The target was a GNAT family acetyltransferase from Bacillota.

Target sequence: MKYLVMCEGSNEETLINLLLDNDKLKISRDDLIGRRPYNVRQLKNPVIKTELKHYNNSVIIYRVGDTQKDVLVIPKDLKNIVLRKNIFKFCTKPEMEILLIINENLINEFNKSKESPKEFAKRNIIYNGMRYDQSNSFLESYYGGKKINKLVDSIKKYKHMKKHDKEELYLADLLK

Starting binder sequence: MKLKLKEFKELAKEKNLYLYVQKFKDEETGKIETDVSFLTKEQMEKGGVFELDEIEEIAKEADLDKYELENE

In silico complex, binder last:
């Protein structure tokens, strides 16, 4: 069975790559179409549509992002490859930056602020003399090497901190 | 019949539908393509996964399937 990972942004794509490179997910690069996640939001995007047309059987779609009210349209020419029942959304709400705030033990300070997780992280998180700037290189430096376990722990901690509906999936649900 | 995006928005409002607009780049031509769909309020508010056939039926029931987007 093959999987397509669709990330809403480059930061999600970077985190998924870090987790894949460290063998922290239930799926491996060998399970992935293209052996990588894609920064794409729609199935009509030519980058992934060409990959999908090579398949005779259905594939599994993993969507990763924080947008709750997304619309995904299944094109007519992909009907036999992409089935609604095989599409899953793994939530990073409220925003991916909540993971950094957890890692820095700043949740209480964040809860007192009126800022979004992204705004709060940019103002308050510094690593090795560099302020958080949403760059992929910051994330790679911050979570790379043995620090990947801090990412895994924050992902797990986040799921336990939030009340959620039974059917909601979180990034923690992709972890080994 | 071809219409501009503004006219599509007005038609959606007239029929109590919402216009969902997507833009993406065609890698072969470099041209930005724009797609429009009519969705119900429930679909827009809840989001979800829809087959194109479902969306086309909404337009057909509202007598909107005779229109096409003009040049972006």

All structures and binding outcomes described here were computed, and none has been checked by experiment.

The first round combined Y20A and V49L, and predicted affinity fell far below that of the starting design, which remained the running best. Binder Tyr20 had hydrogen-bonded to target Gln42 and to the backbone of Val71, while binder Val49 lay against target Leu72, Ile74, Arg84 and Ile87. The variant could not be placed reliably on the target. Alanine lacks tyrosine's ring and hydroxyl, and leucine branches differently from valine, so either replacement could have been responsible.

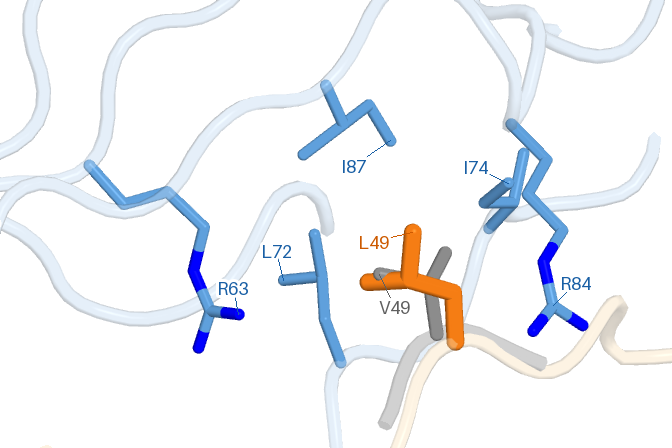
V49L near target Leu72, Ile74, Arg84 and Ile87, with the old side chain in gray, the new one in orange and target residues in blue. Dashes in these pictures mark polar contacts in a single prediction; some don't hold up in repeat predictions, and the text doesn't count them.

Round two made the replacement L52E in the binder's third helix, and the predicted outcome was a gain of affinity. Leu52 had touched target Val73 and Lys76 and shared a backbone hydrogen bond with Ile74. In a shifted pose, Glu52 kept that bond, formed a salt bridge with Lys44, lay against Pro75 and Lys76, and hydrogen-bonded to the Lys76 backbone. Binder Asp53 and Glu56 also settled against Lys76. A carboxylate evidently suited this lysine-flanked site, offering charge pairing and hydrogen bonding that leucine could not. This variant became the running best.

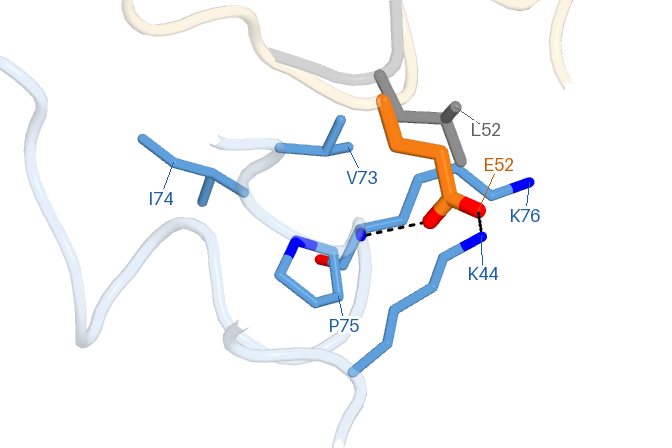
L52E among target Lys44, Val73, Ile74, Pro75 and Lys76.

The F24Y and F38I variant of round three was predicted to engage the target about as strongly as the running best, and was set aside. Phe24, on the binder's second strand, had rested against target Gln42, Lys44 and Asn45, whereas Tyr24 made no lasting contact. Binder position 38 stayed clear of the target with either side chain. The bond from binder Tyr20 to target Gln42 and the bridge from binder Glu52 to target Lys44 also disappeared. The contacts did not explain why these losses cost so little.

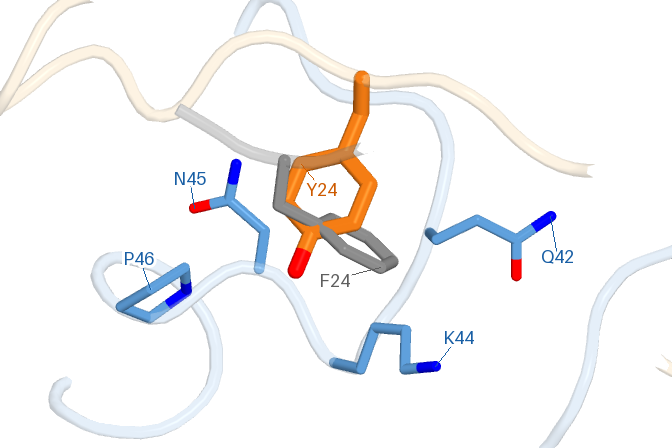
F24Y beside target Gln42, Lys44, Asn45 and Pro46.

In round four, F50K with E54D came out far behind the running best in predicted affinity and was dropped. Phe50, on the binder's fourth strand, had covered target Val71 while its backbone paired with Leu72 and Ile74. Binder Glu54 had formed a salt bridge with target Arg84. The binder now adopted another pose, in which neither new residue held a contact. Lysine brought positive charge to an already basic surface and aspartate shortened the acid's reach, but their effects could not be separated.

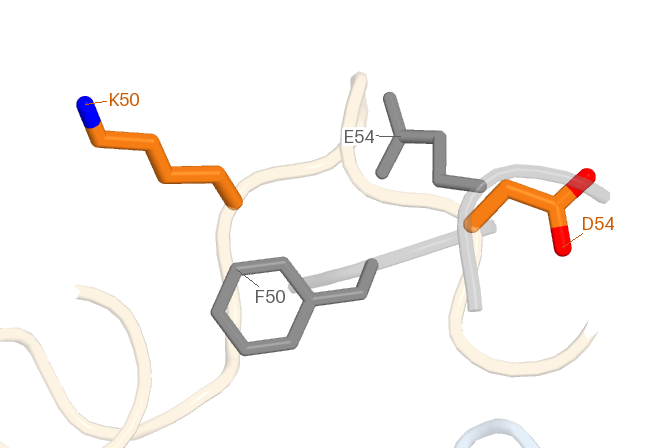
F50K and E54D, with the old binder overlaid on the new pose and no target residue near enough to draw.

Round five paired V49I with E56L, and predicted affinity was retained, leaving the running best unchanged. Binder Ile49 reproduced valine's contacts with target Leu72, Ile74, Arg84 and Ile87, including the backbone hydrogen bond to Arg84. Both side chains are nonpolar and beta-branched, which probably made the exchange easy in a strand. Binder Leu56 still leaned on target Lys76 but lacked the salt bridge of Glu56, suggesting that this charge pair was dispensable.

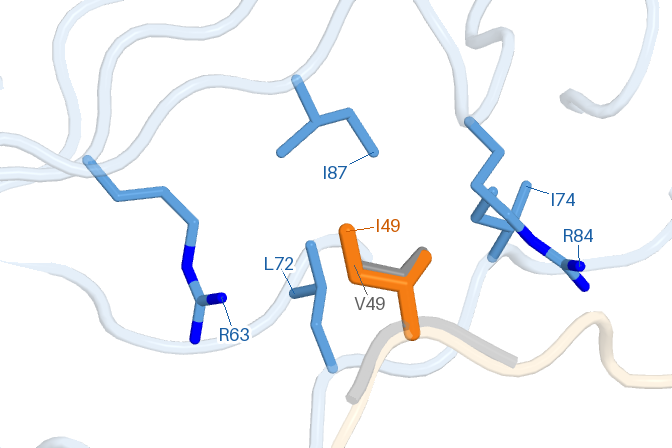
V49I near target Leu72, Ile74, Arg84 and Ile87.

For E54H in round six, the prediction was essentially no change in affinity, and the replacement was not kept. Binder His54 lost glutamate's salt bridge to target Arg84 and found no other partner, while binder Asp35 lost some contact with target Lys44. The Arg84 bridge thus appeared to contribute little, which in hindsight pointed toward F50K as the likelier problem in round four.

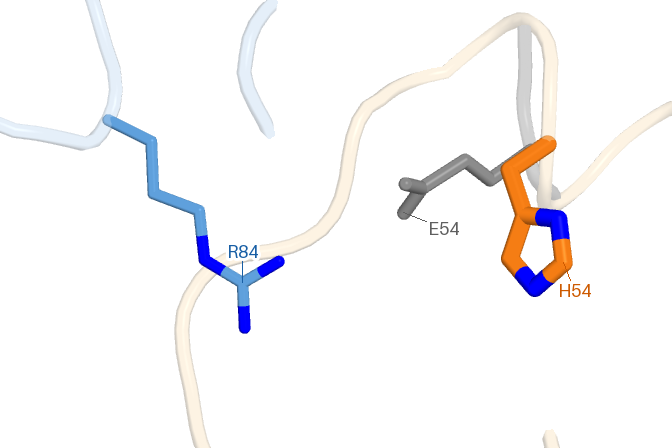
E54H beside target Arg84.

The D53N variant of round seven bound about as strongly as the running best in the model and was not carried forward. Binder Asn53 stayed against target Lys76, but its neutral amide could not maintain aspartate's salt bridge with Lys79. Binder Gln22 also lost a hydrogen bond to target Gln42. Charge pairs open to water often yield little net energy, which may explain the tolerance.

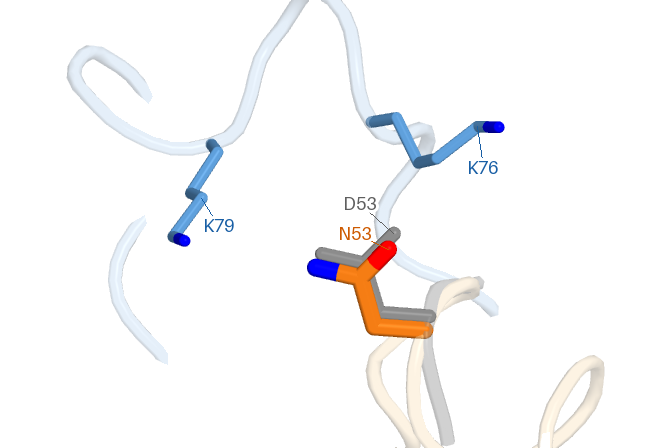
D53N near target Lys76 and Lys79.

Round eight introduced G48P, which was predicted to fall behind the running best and was discarded. Gly48, in the loop before the binder's fourth strand, had made backbone hydrogen bonds with target Asp70 and Leu72. Proline has no amide hydrogen to donate and restricts the backbone, so it probably could not support that pairing. The binder took up a different pose, with Pro48 against target Tyr62, Phe90 and Leu174.

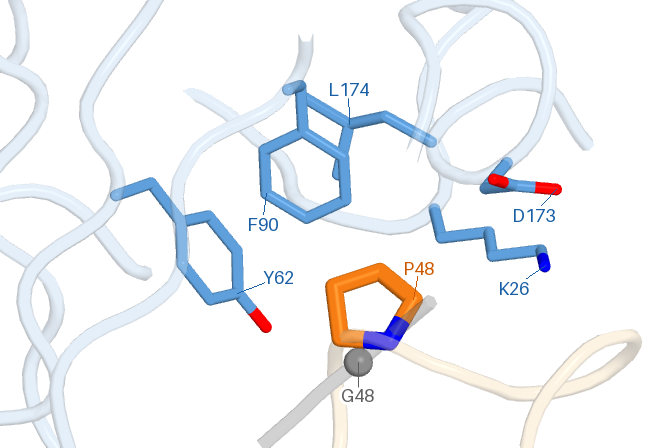
G48P near target Tyr62, Phe90 and Leu174, with the old binder overlaid on the new pose.

With F24Y and E52L in round nine, predicted affinity diminished, and the running best stood. Binder Leu52 returned to target Val73 and Lys76, keeping the backbone bond to Ile74 but surrendering the Lys44 bridge, the Pro75 contact and the bond to the Lys76 backbone. Binder Tyr24 touched only target Lys44, and binder Tyr20 lost its bond to Gln42. Because F24Y had been tolerated in round three, reversal of the round-two replacement was the more plausible cause.

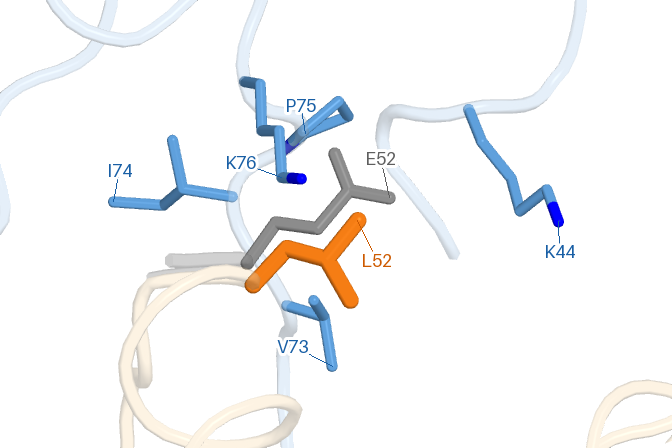
E52L among target Lys44, Val73, Ile74, Pro75 and Lys76.

Round ten combined F50Y and D53N, with no appreciable change in predicted affinity, and neither was adopted. Binder Tyr50 preserved phenylalanine's contact with target Val71 and the backbone pairing with Leu72 and Ile74, so the site seemed to have room for a hydroxyl on the ring. Binder Asn53 again kept the Lys76 contact and gave up the Lys79 bridge.

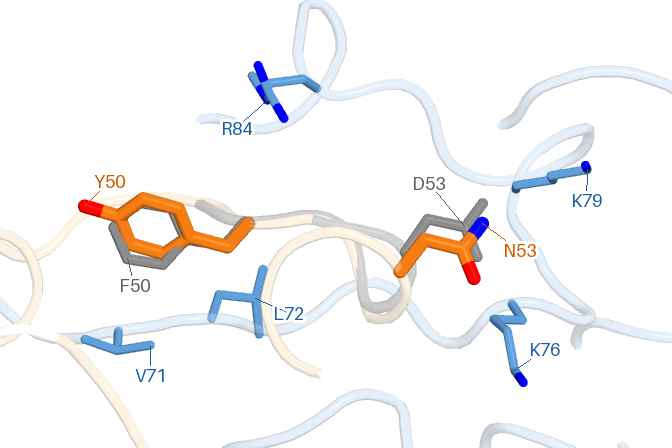
F50Y and D53N near target Val71, Leu72, Lys76, Lys79 and Arg84.

The E52L and E56D variant of round eleven was modelled as binding less strongly than the running best and was dropped. The contacts of binder Glu52 with target Lys44 and the Ile74 to Lys76 stretch vanished, as did those of binder Glu56 with Lys76. In a different pose, Leu52 merely grazed target Asn86, and Asp56 paired with target Lys85. The decline fitted a preference for glutamate at position 52, although leucine had supported the original pose before and could not alone account for the move.

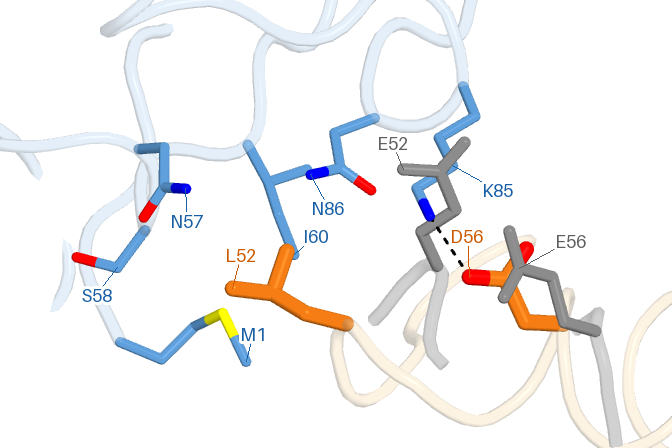
E52L and E56D near target Lys85 and Asn86, with the old binder overlaid on the new pose.

In round twelve, Q22M with S37Y came out ahead of the running best in predicted affinity. Met22, on the binder's second strand, stayed against target Gln42 without glutamine's hydrogen bond. On the third strand, Ser37 had made no lasting contact, but Tyr37 reached target Val73. Binder Phe24 gained contact with target Pro46, while binder Asp35 lost some with Lys44. Broader nonpolar coverage was a likely explanation, particularly as Val73 had lost its leucine partner in round two, though neither replacement was tried alone. Both joined Glu52 in the new running best.

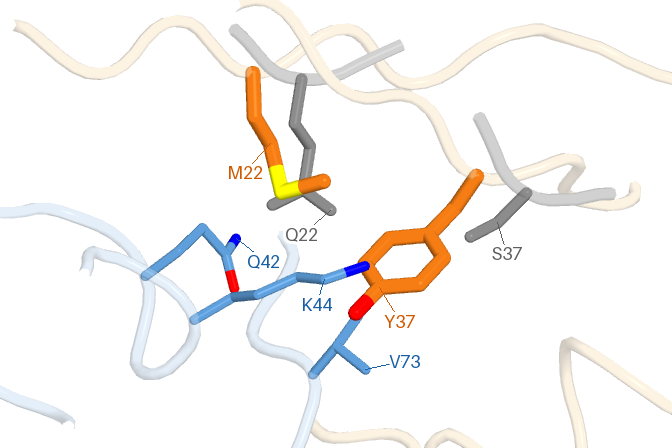
Q22M and S37Y facing target Gln42, Lys44 and Val73.

Round thirteen tried F50W, under which predicted affinity held level, and phenylalanine was kept. Binder Trp50 lost the contact with target Val71 but maintained the backbone hydrogen bonds to Leu72 and Ile74. At this position, strand pairing apparently mattered more than the exact fit of the aromatic ring.

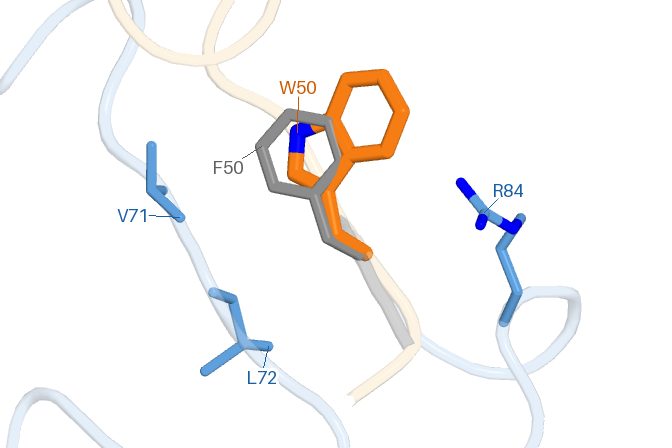
F50W near target Val71, Leu72 and Arg84.

For V49Q with E52W in round fourteen, the predicted outcome was a large loss of affinity, and both were discarded. Binder Gln49 kept its backbone bond to target Arg84 and still touched Leu72 and Ile87, but no longer nestled against Ile74 and Arg84. Binder Trp52 retained only the Ile74 backbone bond and the Lys76 contact. Binder Asp53 lost hold of target Lys76 and Lys79, and binder Glu56 loosened from Lys76. A polar amide in a largely nonpolar site and a bulky ring in a charged one were both plausible mismatches.

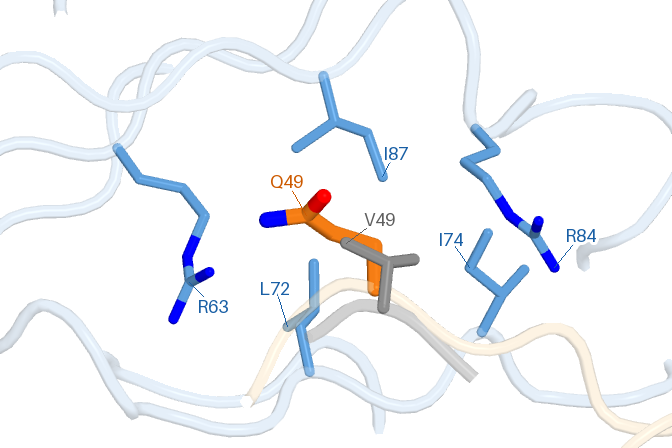
V49Q near target Leu72, Ile74, Arg84 and Ile87.

The Y20N and F50H variant of round fifteen was predicted to engage the target far less strongly than the running best, which stayed in place. Binder Tyr20 and Phe50 had both lain against target Val71, with Tyr20 also bonding to Gln42. In the variant's different pose, Asn20 bonded to the backbone of target Ile87 and touched Phe88 and Leu169, while His50 only brushed Asn86. Making both residues smaller and more polar probably undermined the patch around Val71, though the share of each was unknown.

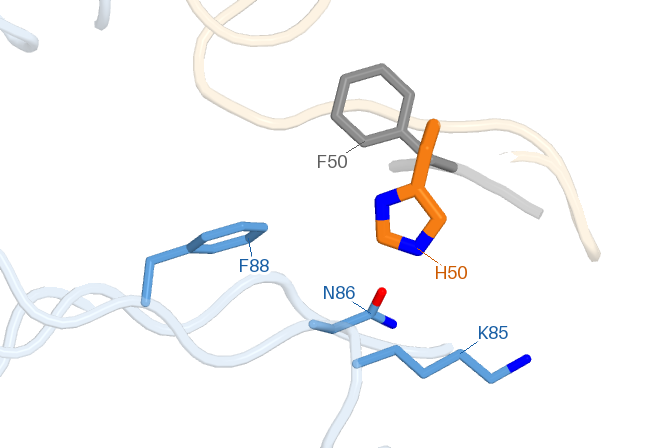
F50H near target Lys85, Asn86 and Phe88, with the old binder overlaid on the new pose.

Round sixteen made the single replacement F24A, which trailed the running best in predicted affinity and was not retained. Binder Phe24 had spanned target Gln42, Lys44, Asn45 and Pro46, whereas alanine reached only Asn45. A new backbone hydrogen bond from binder Lys25 to Asn45 did not compensate. A large ring seemed useful here, although the earlier tolerance of Tyr24 without lasting contacts left the reason uncertain.

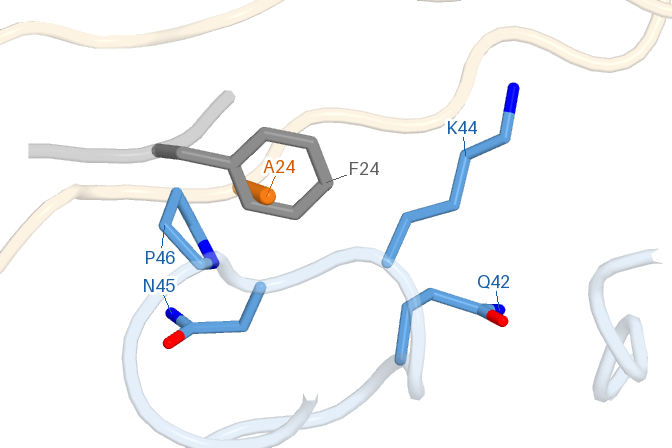
F24A beside target Gln42, Lys44, Asn45 and Pro46.

With Q43Y and E51M in round seventeen, predicted affinity was about unchanged, and so was the running best. Binder position 43 only skimmed target Val71 with either side chain. Binder Met51 lay against target Ile74 and Lys79, where glutamate had made only glancing contacts. Meanwhile, binder Tyr20 lost contact with target Val71 and binder Phe24 with Gln42, so gains and losses may have cancelled.

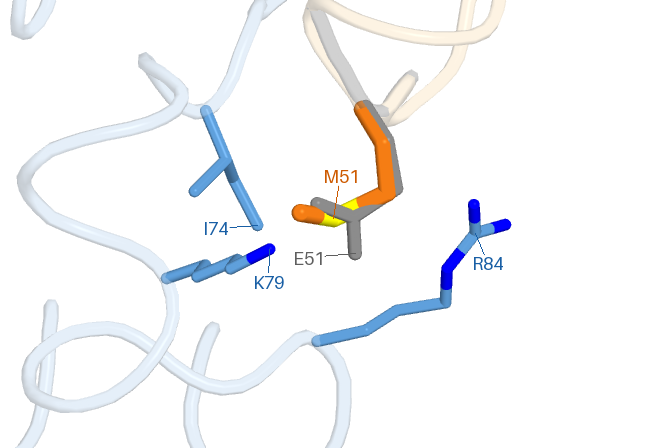
E51M near target Ile74, Lys79 and Arg84.

Round eighteen tried E56D alone, with no real change in predicted affinity, and glutamate was kept. Binder Asp56 preserved both the contact and the salt bridge with target Lys76, presumably because the flexible lysine could meet a shorter acid. This further implicated the loss of Glu52 in round eleven, although the two binders also differed at positions 22 and 37.

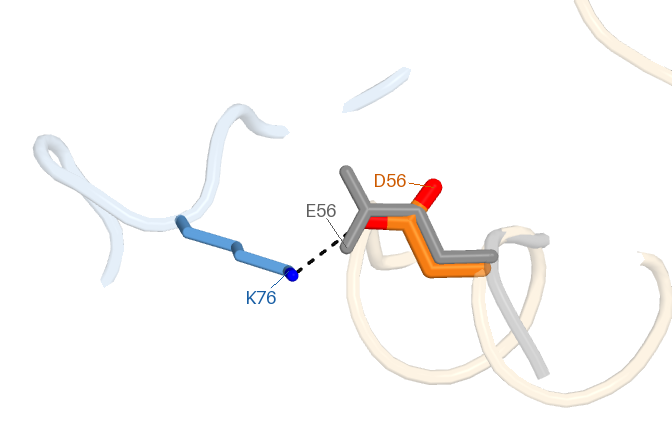
E56D beside target Lys76.

The best design overall was that of round twelve, carrying Q22M, S37Y and L52E. Its interface was modelled with confidence, and its predicted affinity was far above that of the starting design.

Final binder sequence: MKLKLKEFKELAKEKNLYLYVMKFKDEETGKIETDVYFLTKEQMEKGGVFEEDEIEEIAKEADLDKYELENE

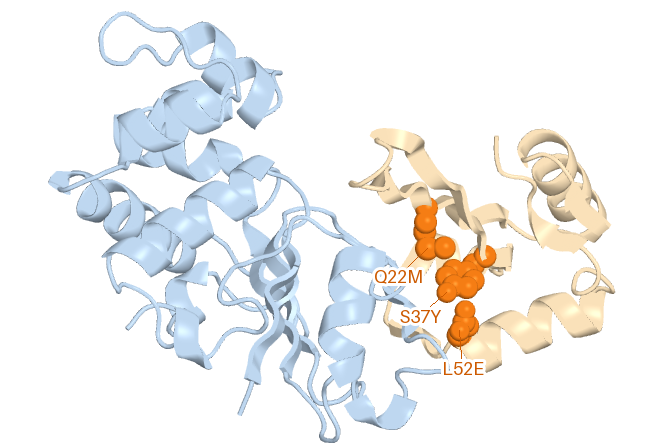
The whole final complex, with the target in pale blue, the binder in pale orange and the side chains that differ from the start as orange spheres.

The predictions favored a binder whose backbone at positions 48 to 52 paired with the target from Asp70 to Ile74. Along this stretch, they favored glycine at binder position 48, valine or isoleucine at 49, a large aromatic residue at 50, and glutamate at 52 between target Lys44 and Lys76. Beside it, they favored binder Tyr20 at target Gln42 and Val71, a ring at position 24, and Met22 together with Tyr37 covering target Gln42 and Val73. The salt bridges from binder positions 53, 54 and 56 each appeared optional.

The predictions argued against proline at binder position 48, alanine at 24 and leucine at 52. The steepest predicted losses came from paired replacements that included a small residue at 20, leucine or glutamine at 49, lysine or histidine at 50, or tryptophan at 52. These too were best avoided, though none was shown to be harmful on its own.